The target is a RiboL-PSP-HEPN domain-containing protein from Rhizobium.

Target sequence: MANLRDIFDRPFAGPEMRQKYEAALGEFLVTFNATENYMRFTAEEICKSLDQSELWKKHLASDDFSRQLKNLRLLILVEPFFSDTPFDRLEKLNTTRNKLAHGHYDQDLFSDDFEIVGKKDRTRISIEEIKKATAEAGDLWNELGWNLSRFWESQHGGYSVDGTG

Starting minibinder sequence: SEELVSRLKSALSKLIRDLVEAGKNFSETRDAGKQAVRELQEAGEFTELSEHEVEMAIHIAQAQAQ

Here is the predicted structure of the unmutated complex.
Amino acid sequence: MANLRDIFDRPFAGPEMRQKYEAALGEFLVTFNATENYMRFTAEEICKSLDQSELWKKHLASDDFSRQLKNLRLLILVEPFFSDTPFDRLEKLNTTRNKLAHGHYDQDLFSDDFEIVGKKDRTRISIEEIKKATAEAGDLWNELGWNLSRFWESQHGGYSVDGTG
Amino acid sequence: SEELVSRLKSALSKLIRDLVEAGKNFSETRDAGKQAVRELQEAGEFTELSEHEVEMAIHIAQAQAQ
């Protein structure tokens, strides 16, 4: 929440552009959180399928995206159902999220562009780049969601050994 | 219970299949499923299922529709 407090300056550009920027950022963060939740659900369900719910609760559950990703990589070694998980894209998405969530926003006095002042550097980011990041987060959410759905169907679909339902 | 999850999945099957066939993505079909479950539960059906069991039924129906 502190990282999402009012990112605003007294810009010379009208409030309409700032409002569009804030809406795009909000949509990205909501979508990213859905992606993160499905990573966590996937790891939890792997542990449940192995009768290891205590391992999940006591040792693997985390609010840190990078730790969640590391734990999921390890779990896939024993549950290869999720071997196609797009880890590189998830890592890149987290890098984008860290820039957007932790940066200070300055609006260019002579344009409608916003500059993100991060802990380590300055980066310029447009509303269009934020929307592209949101689309990627959504694509990742869909991929993780379909994988979890297929996993749950394989575990709980009410099938006999022959697999017909 | 597994029986109730299976019955909920069956109740959602047509709705979810129709949406998937119409080209809706994972999140759109999931949200529609959750709305349908809310309506069923307001009518007194499936009220004993946990949130996890409800999610599982929706996701199984999504997988079977794909």

Nothing here is measured: every structure and every effect on binding is a computed prediction.

True or false: Q66E, at the binder's C-terminus, would outperform the starting design in binding the target. True, it is predicted to outperform it. Gln66 rests against target Trp146 and hydrogen-bonds to target Arg150. Glu66 keeps the packing and turns that bond into a salt bridge, which probably outweighs the lost contact between binder Ile60 and target His156. This candidate becomes the reference, the design that is built on and compared against.

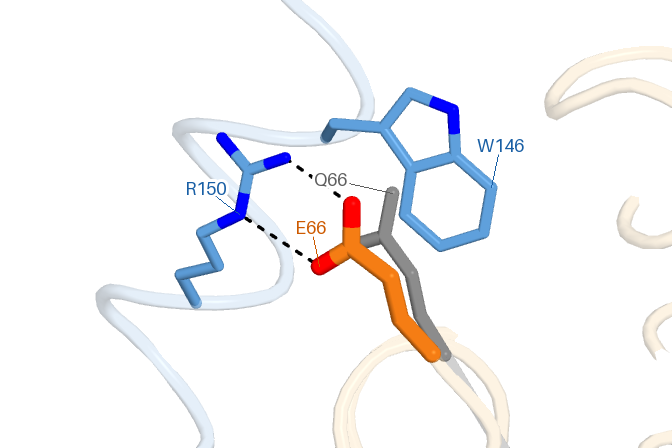
Q66E beside target Trp146 and Arg150, with the old side chain gray, the new one orange and target residues blue. Here and below, any dashes link polar atoms that lie close in one sampled model; the discussion ignores those that don't recur across predictions.

Can Q62K, in the binder's third helix, be regarded as beneficial for engaging the target? No, it is predicted to be highly detrimental. Gln62 lies against target Trp146, whereas the lysine candidate has no reliable placement. A positive charge may be poorly tolerated beside this ring, with target Arg150 one helical turn away.

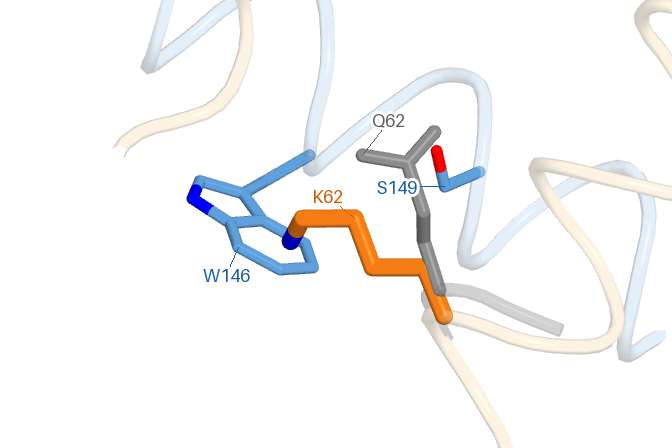
Q62K, overlaid on the reference pose, with target Trp146 and Ser149.

Is the interaction likely to be reinforced by E66F at the binder's tip? No, it is predicted to be severely undermined, and no dependable complex emerges. Phenylalanine could in principle lie against target Trp146, but it cannot replace the glutamate's salt bridge to target Arg150, which may explain the decline.

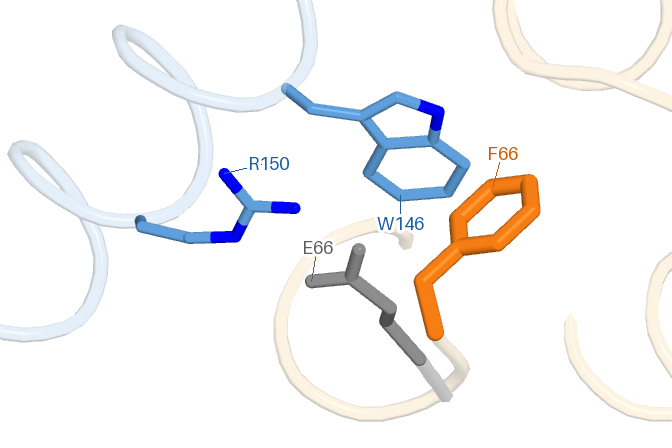
E66F, overlaid on the reference pose, with target Trp146 and Arg150.

True or false: I60F, in the third helix, would bind better than the reference. False, it is expected to fall far short. Ile60 fits against target Trp152 and Glu153, while the phenylalanine candidate's position is uncertain. A large, flat ring may not fit where the compact, branched side chain does.

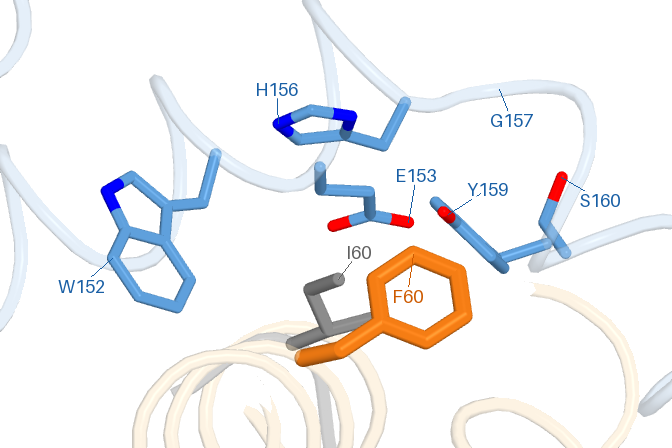
I60F with target Trp152, Glu153 and His156.

Does F26V, in the second helix, benefit engagement of the target? No, the predicted harm is large, and the candidate finds no convincing binding mode. Phe26 nestles among target Tyr38, Asn142, Gly145 and Trp146, and its backbone hydrogen-bonds to Asn142. Glycine's lack of a side chain leaves room for a ring, and valine is probably too small to fill that space.

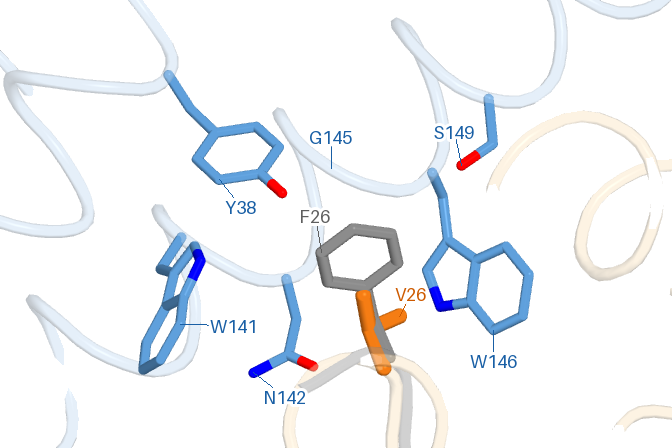
F26V, overlaid on the reference pose, with target Tyr38, Asn142, Gly145 and Trp146.

Are D31E in the second helix and H52Y in the third likely to reinforce the interaction? Yes, the pair is predicted to reinforce it. Binder residue 31 makes no lasting target contact in either form. His52 hydrogen-bonds to target Glu45 and Lys48 and touches Glu45 and Trp152; Tyr52 keeps the Glu45 bond and the Trp152 packing.

Elsewhere, binder Val20 reaches target Trp146, and binder His59 trades its bond to target Tyr38 for one to Ser149 while touching Leu148. Binder Asn25 and Ser27 lose contact with target Asn142. Tyrosine's larger ring may suit Trp152, but neither substitution is tried alone, so the credit is joint. Both enter the reference.

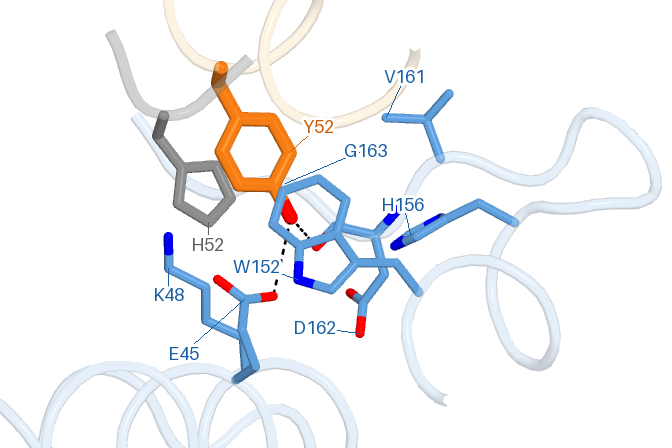
H52Y with target Glu45, Lys48 and Trp152.

True or false: R30E in the second helix, with M56F in the third, would outperform the reference. False, the computed result is far poorer, with no trustworthy pose. In the reference, Arg30 hydrogen-bonds to target Tyr38, and Met56 lies against target Trp152 and His156. The shorter, oppositely charged glutamate may lose the bond, or the rigid ring may crowd its neighbors; the two effects cannot be separated.

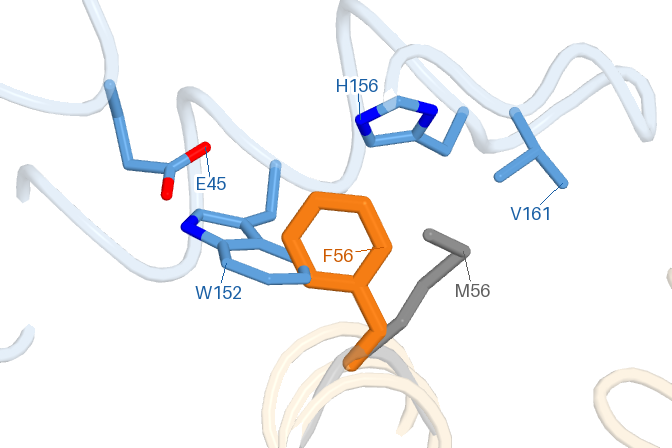
M56F, overlaid on the reference pose, with target Trp152 and His156.

Can F26L in the second helix, with Q64R near the end of the third, be considered beneficial? No, the pair is predicted to be strongly detrimental and leaves the complex ill defined. Gln64 touches target Glu153, so arginine might seem a natural partner there. Leucine, however, gives up Phe26's ring between target Tyr38 and Trp146. The valine result makes that loss a suspect, without clearing Arg64.

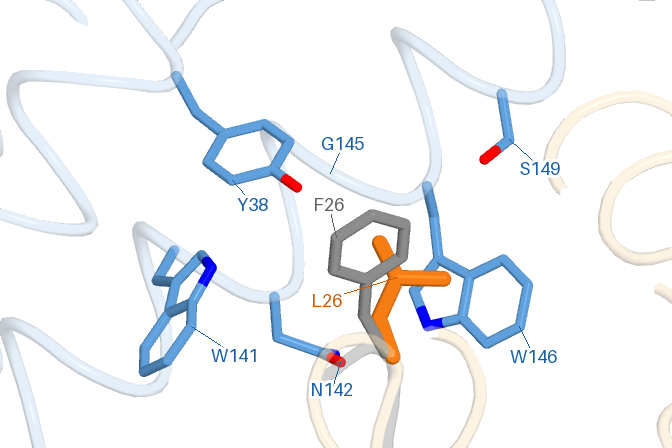
F26L, overlaid on the reference pose, with target Tyr38, Gly145 and Trp146.

Is E55S, in the third helix, likely to strengthen the interaction? No, it is expected to weaken it greatly, and the candidate cannot be placed reliably. Glu55 only grazes target Trp152, so its contacts do not explain this. Serine's lower tendency to form helices may contribute.

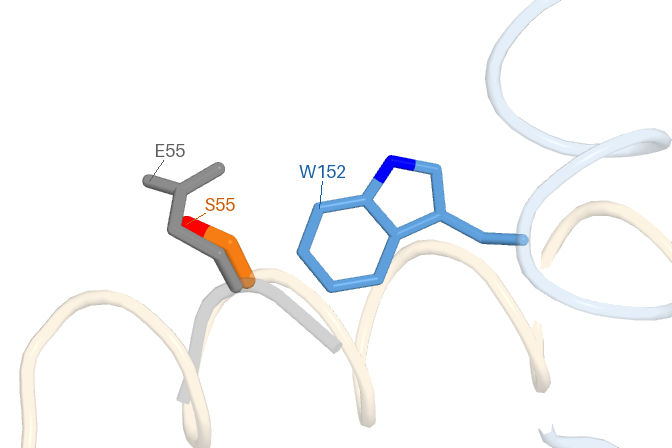
E55S, overlaid on the reference pose, with target Trp152.

True or false: Y52Q, in the third helix, would surpass the reference. False, it is predicted to do much worse, with no settled binding mode. Tyr52 both hydrogen-bonds to target Glu45 and leans on target Trp152. Glutamine can still form hydrogen bonds, but it lacks the ring that histidine and tyrosine share, which suggests that aromatic packing matters here.

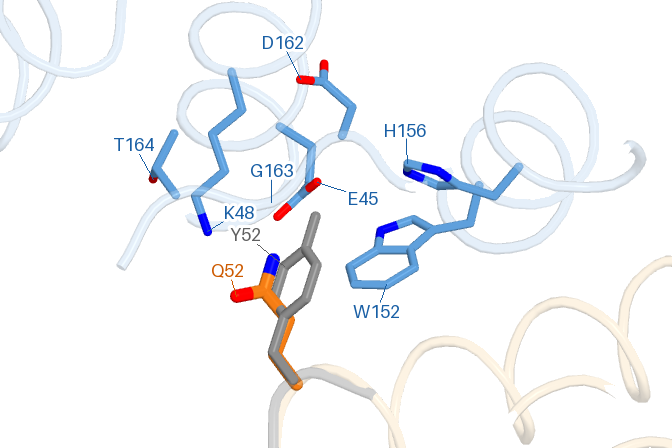
Y52Q, overlaid on the reference pose, with target Glu45, Lys48 and Trp152.

Can M56L in the third helix, with E66K at the tip, be regarded as beneficial? No, together they are predicted to be very detrimental. Leu56 keeps methionine's contacts with target Trp152 and His156. Lys66 still touches target Trp146, but loses the salt bridge and brings a like charge toward target Arg150. Binder Val20 also leaves Trp146, and binder His59 loses its contact with target Leu148 and its bond to Ser149. Charge reversal is the likelier cause, though it is not isolated.

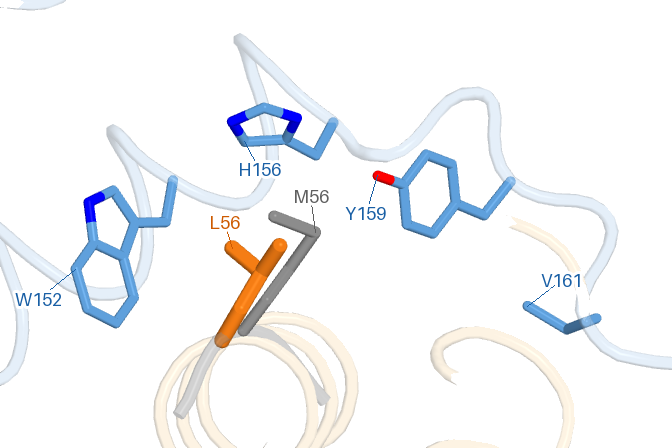
M56L with target Trp152 and His156.

Is the interaction likely to be reinforced by Q62M in the third helix? Yes, the prediction is that it is reinforced. Like glutamine, methionine lies against target Trp146, and its flexible, nonpolar side chain probably suits the indole better than an amide or a charged lysine does. Binder Ser27 regains its backbone bond to target Asn142, Tyr52 packs against target Glu45, and His59 bonds to target Tyr38 again. The Val20 contact with target Trp146 disappears, as do His59's Leu148 contact and Ser149 bond. Met62 joins the reference.

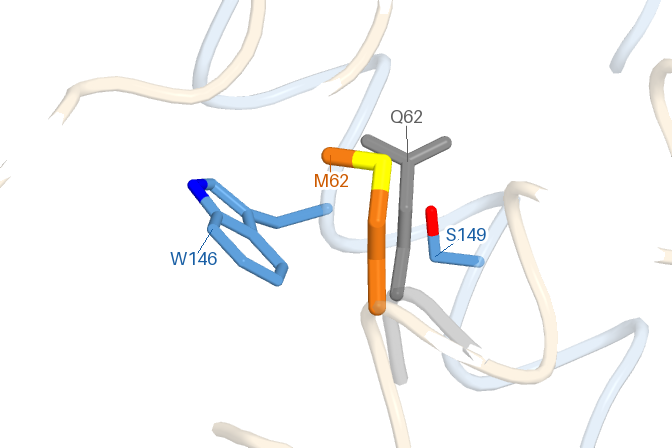
Q62M with target Trp146 and Ser149.

True or false: E55K in the third helix, with E66Q at the tip, would outperform the reference. False, it is predicted to underperform badly. Lys55 packs against target Trp152, which glutamate merely brushes. Gln66 stays on target Trp146 but forfeits the Arg150 salt bridge. That loss agrees with the earlier preference for Glu66, although Lys55 may share the blame.

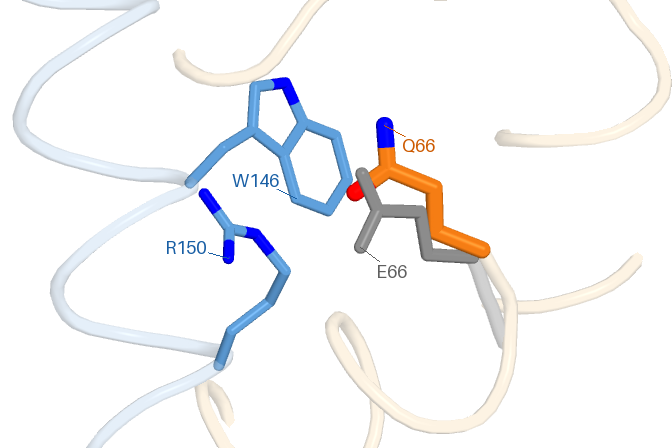
E66Q with target Trp146 and Arg150.

Do S27P in the second helix and Y52K in the third benefit engagement? No, their modelled effect is detrimental. Pro27 touches target Trp141 and Asn142 but loses serine's backbone bond to Asn142, and proline has no amide hydrogen to donate. Lys52 keeps the contact with target Trp152 and forms a salt bridge with Glu45, yet sits near the like-charged Lys48, to which tyrosine hydrogen-bonds in the reference. Either change could account for the decline.

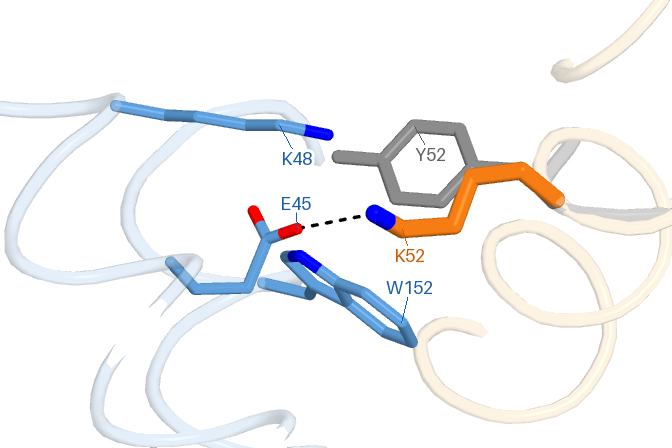
Y52K with target Glu45, Lys48 and Trp152.

Are S27A in the second helix and E55R in the third likely to reinforce the interaction? No, they are expected to undermine it. Ala27 stays against target Trp141 but loses the backbone bond to Asn142. Arg55 adds packing against target Phe41 and Trp152, and binder Phe26 reaches Trp141. The extra contacts apparently do not make up for losing the bond, the glutamate, or both.

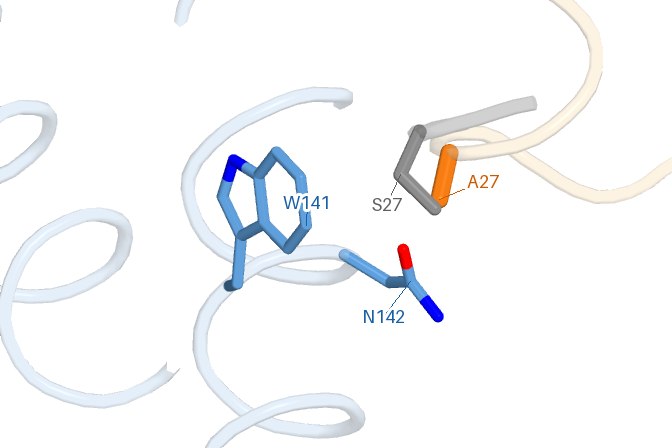
S27A with target Trp141 and Asn142.

True or false: E55M, in the third helix, would bind better than the reference. False, it is predicted to underperform. Glu55 skims target Tyr38 and Trp152, and methionine only skims Trp152. Farther away, binder Phe26 and Ser27 both lose their backbone bonds to target Asn142. Since methionine favors helices, helix propensity alone cannot explain the preference for glutamate, whose charge may indirectly help position the binder.

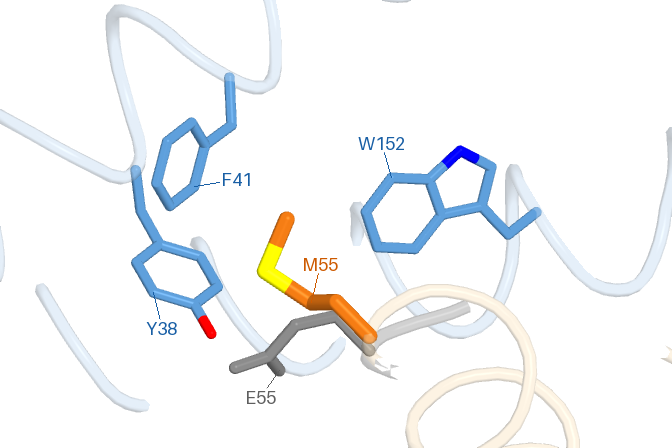
E55M with target Tyr38, Phe41 and Trp152.

The best design carries D31E, H52Y, Q62M and Q66E. It is predicted to bind far better than the starting design, and its interface is modelled with confidence.

Final sequence: SEELVSRLKSALSKLIRDLVEAGKNFSETREAGKQAVRELQEAGEFTELSEYEVEMAIHIAMAQAE

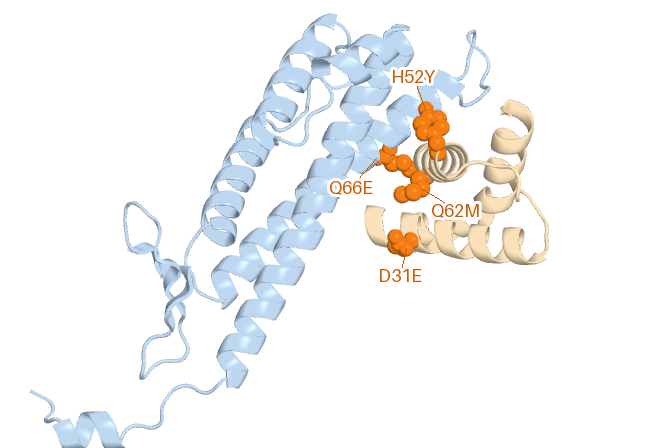
The final complex, with the target pale blue, the binder pale orange and side chains that differ from the start as orange spheres.

The predictions favor a binder that covers the target's aromatic residues and pairs with the polar groups around them. On the second helix, that means Phe26 over target Gly145, between Tyr38 and Trp146, with backbone bonds from Phe26 and Ser27 to target Asn142. Binder Arg30 and His59 supply hydrogen bonds to target Tyr38.

On the third helix, the predictions favor a hydrogen-bonding ring at position 52, facing target Glu45, Lys48 and Trp152. Binder Met56 and Ile60 provide nonpolar packing against target Trp152 and His156, while Ala63 and Gln64 meet target Glu153. Nonpolar Met62 suits target Trp146, and acidic Glu66 complements target Arg150. Binder Glu55 is worth keeping despite its faint contact.

The predictions disfavor shrinking Phe26, placing a bulky ring at 60, putting lysine at 62, or removing the ring at 52 or the negative charge at 55 or 66. Substitutions at binder positions 27, 30, 56 and 64 appear only in pairs that fare worse, so their individual tolerance remains uncertain.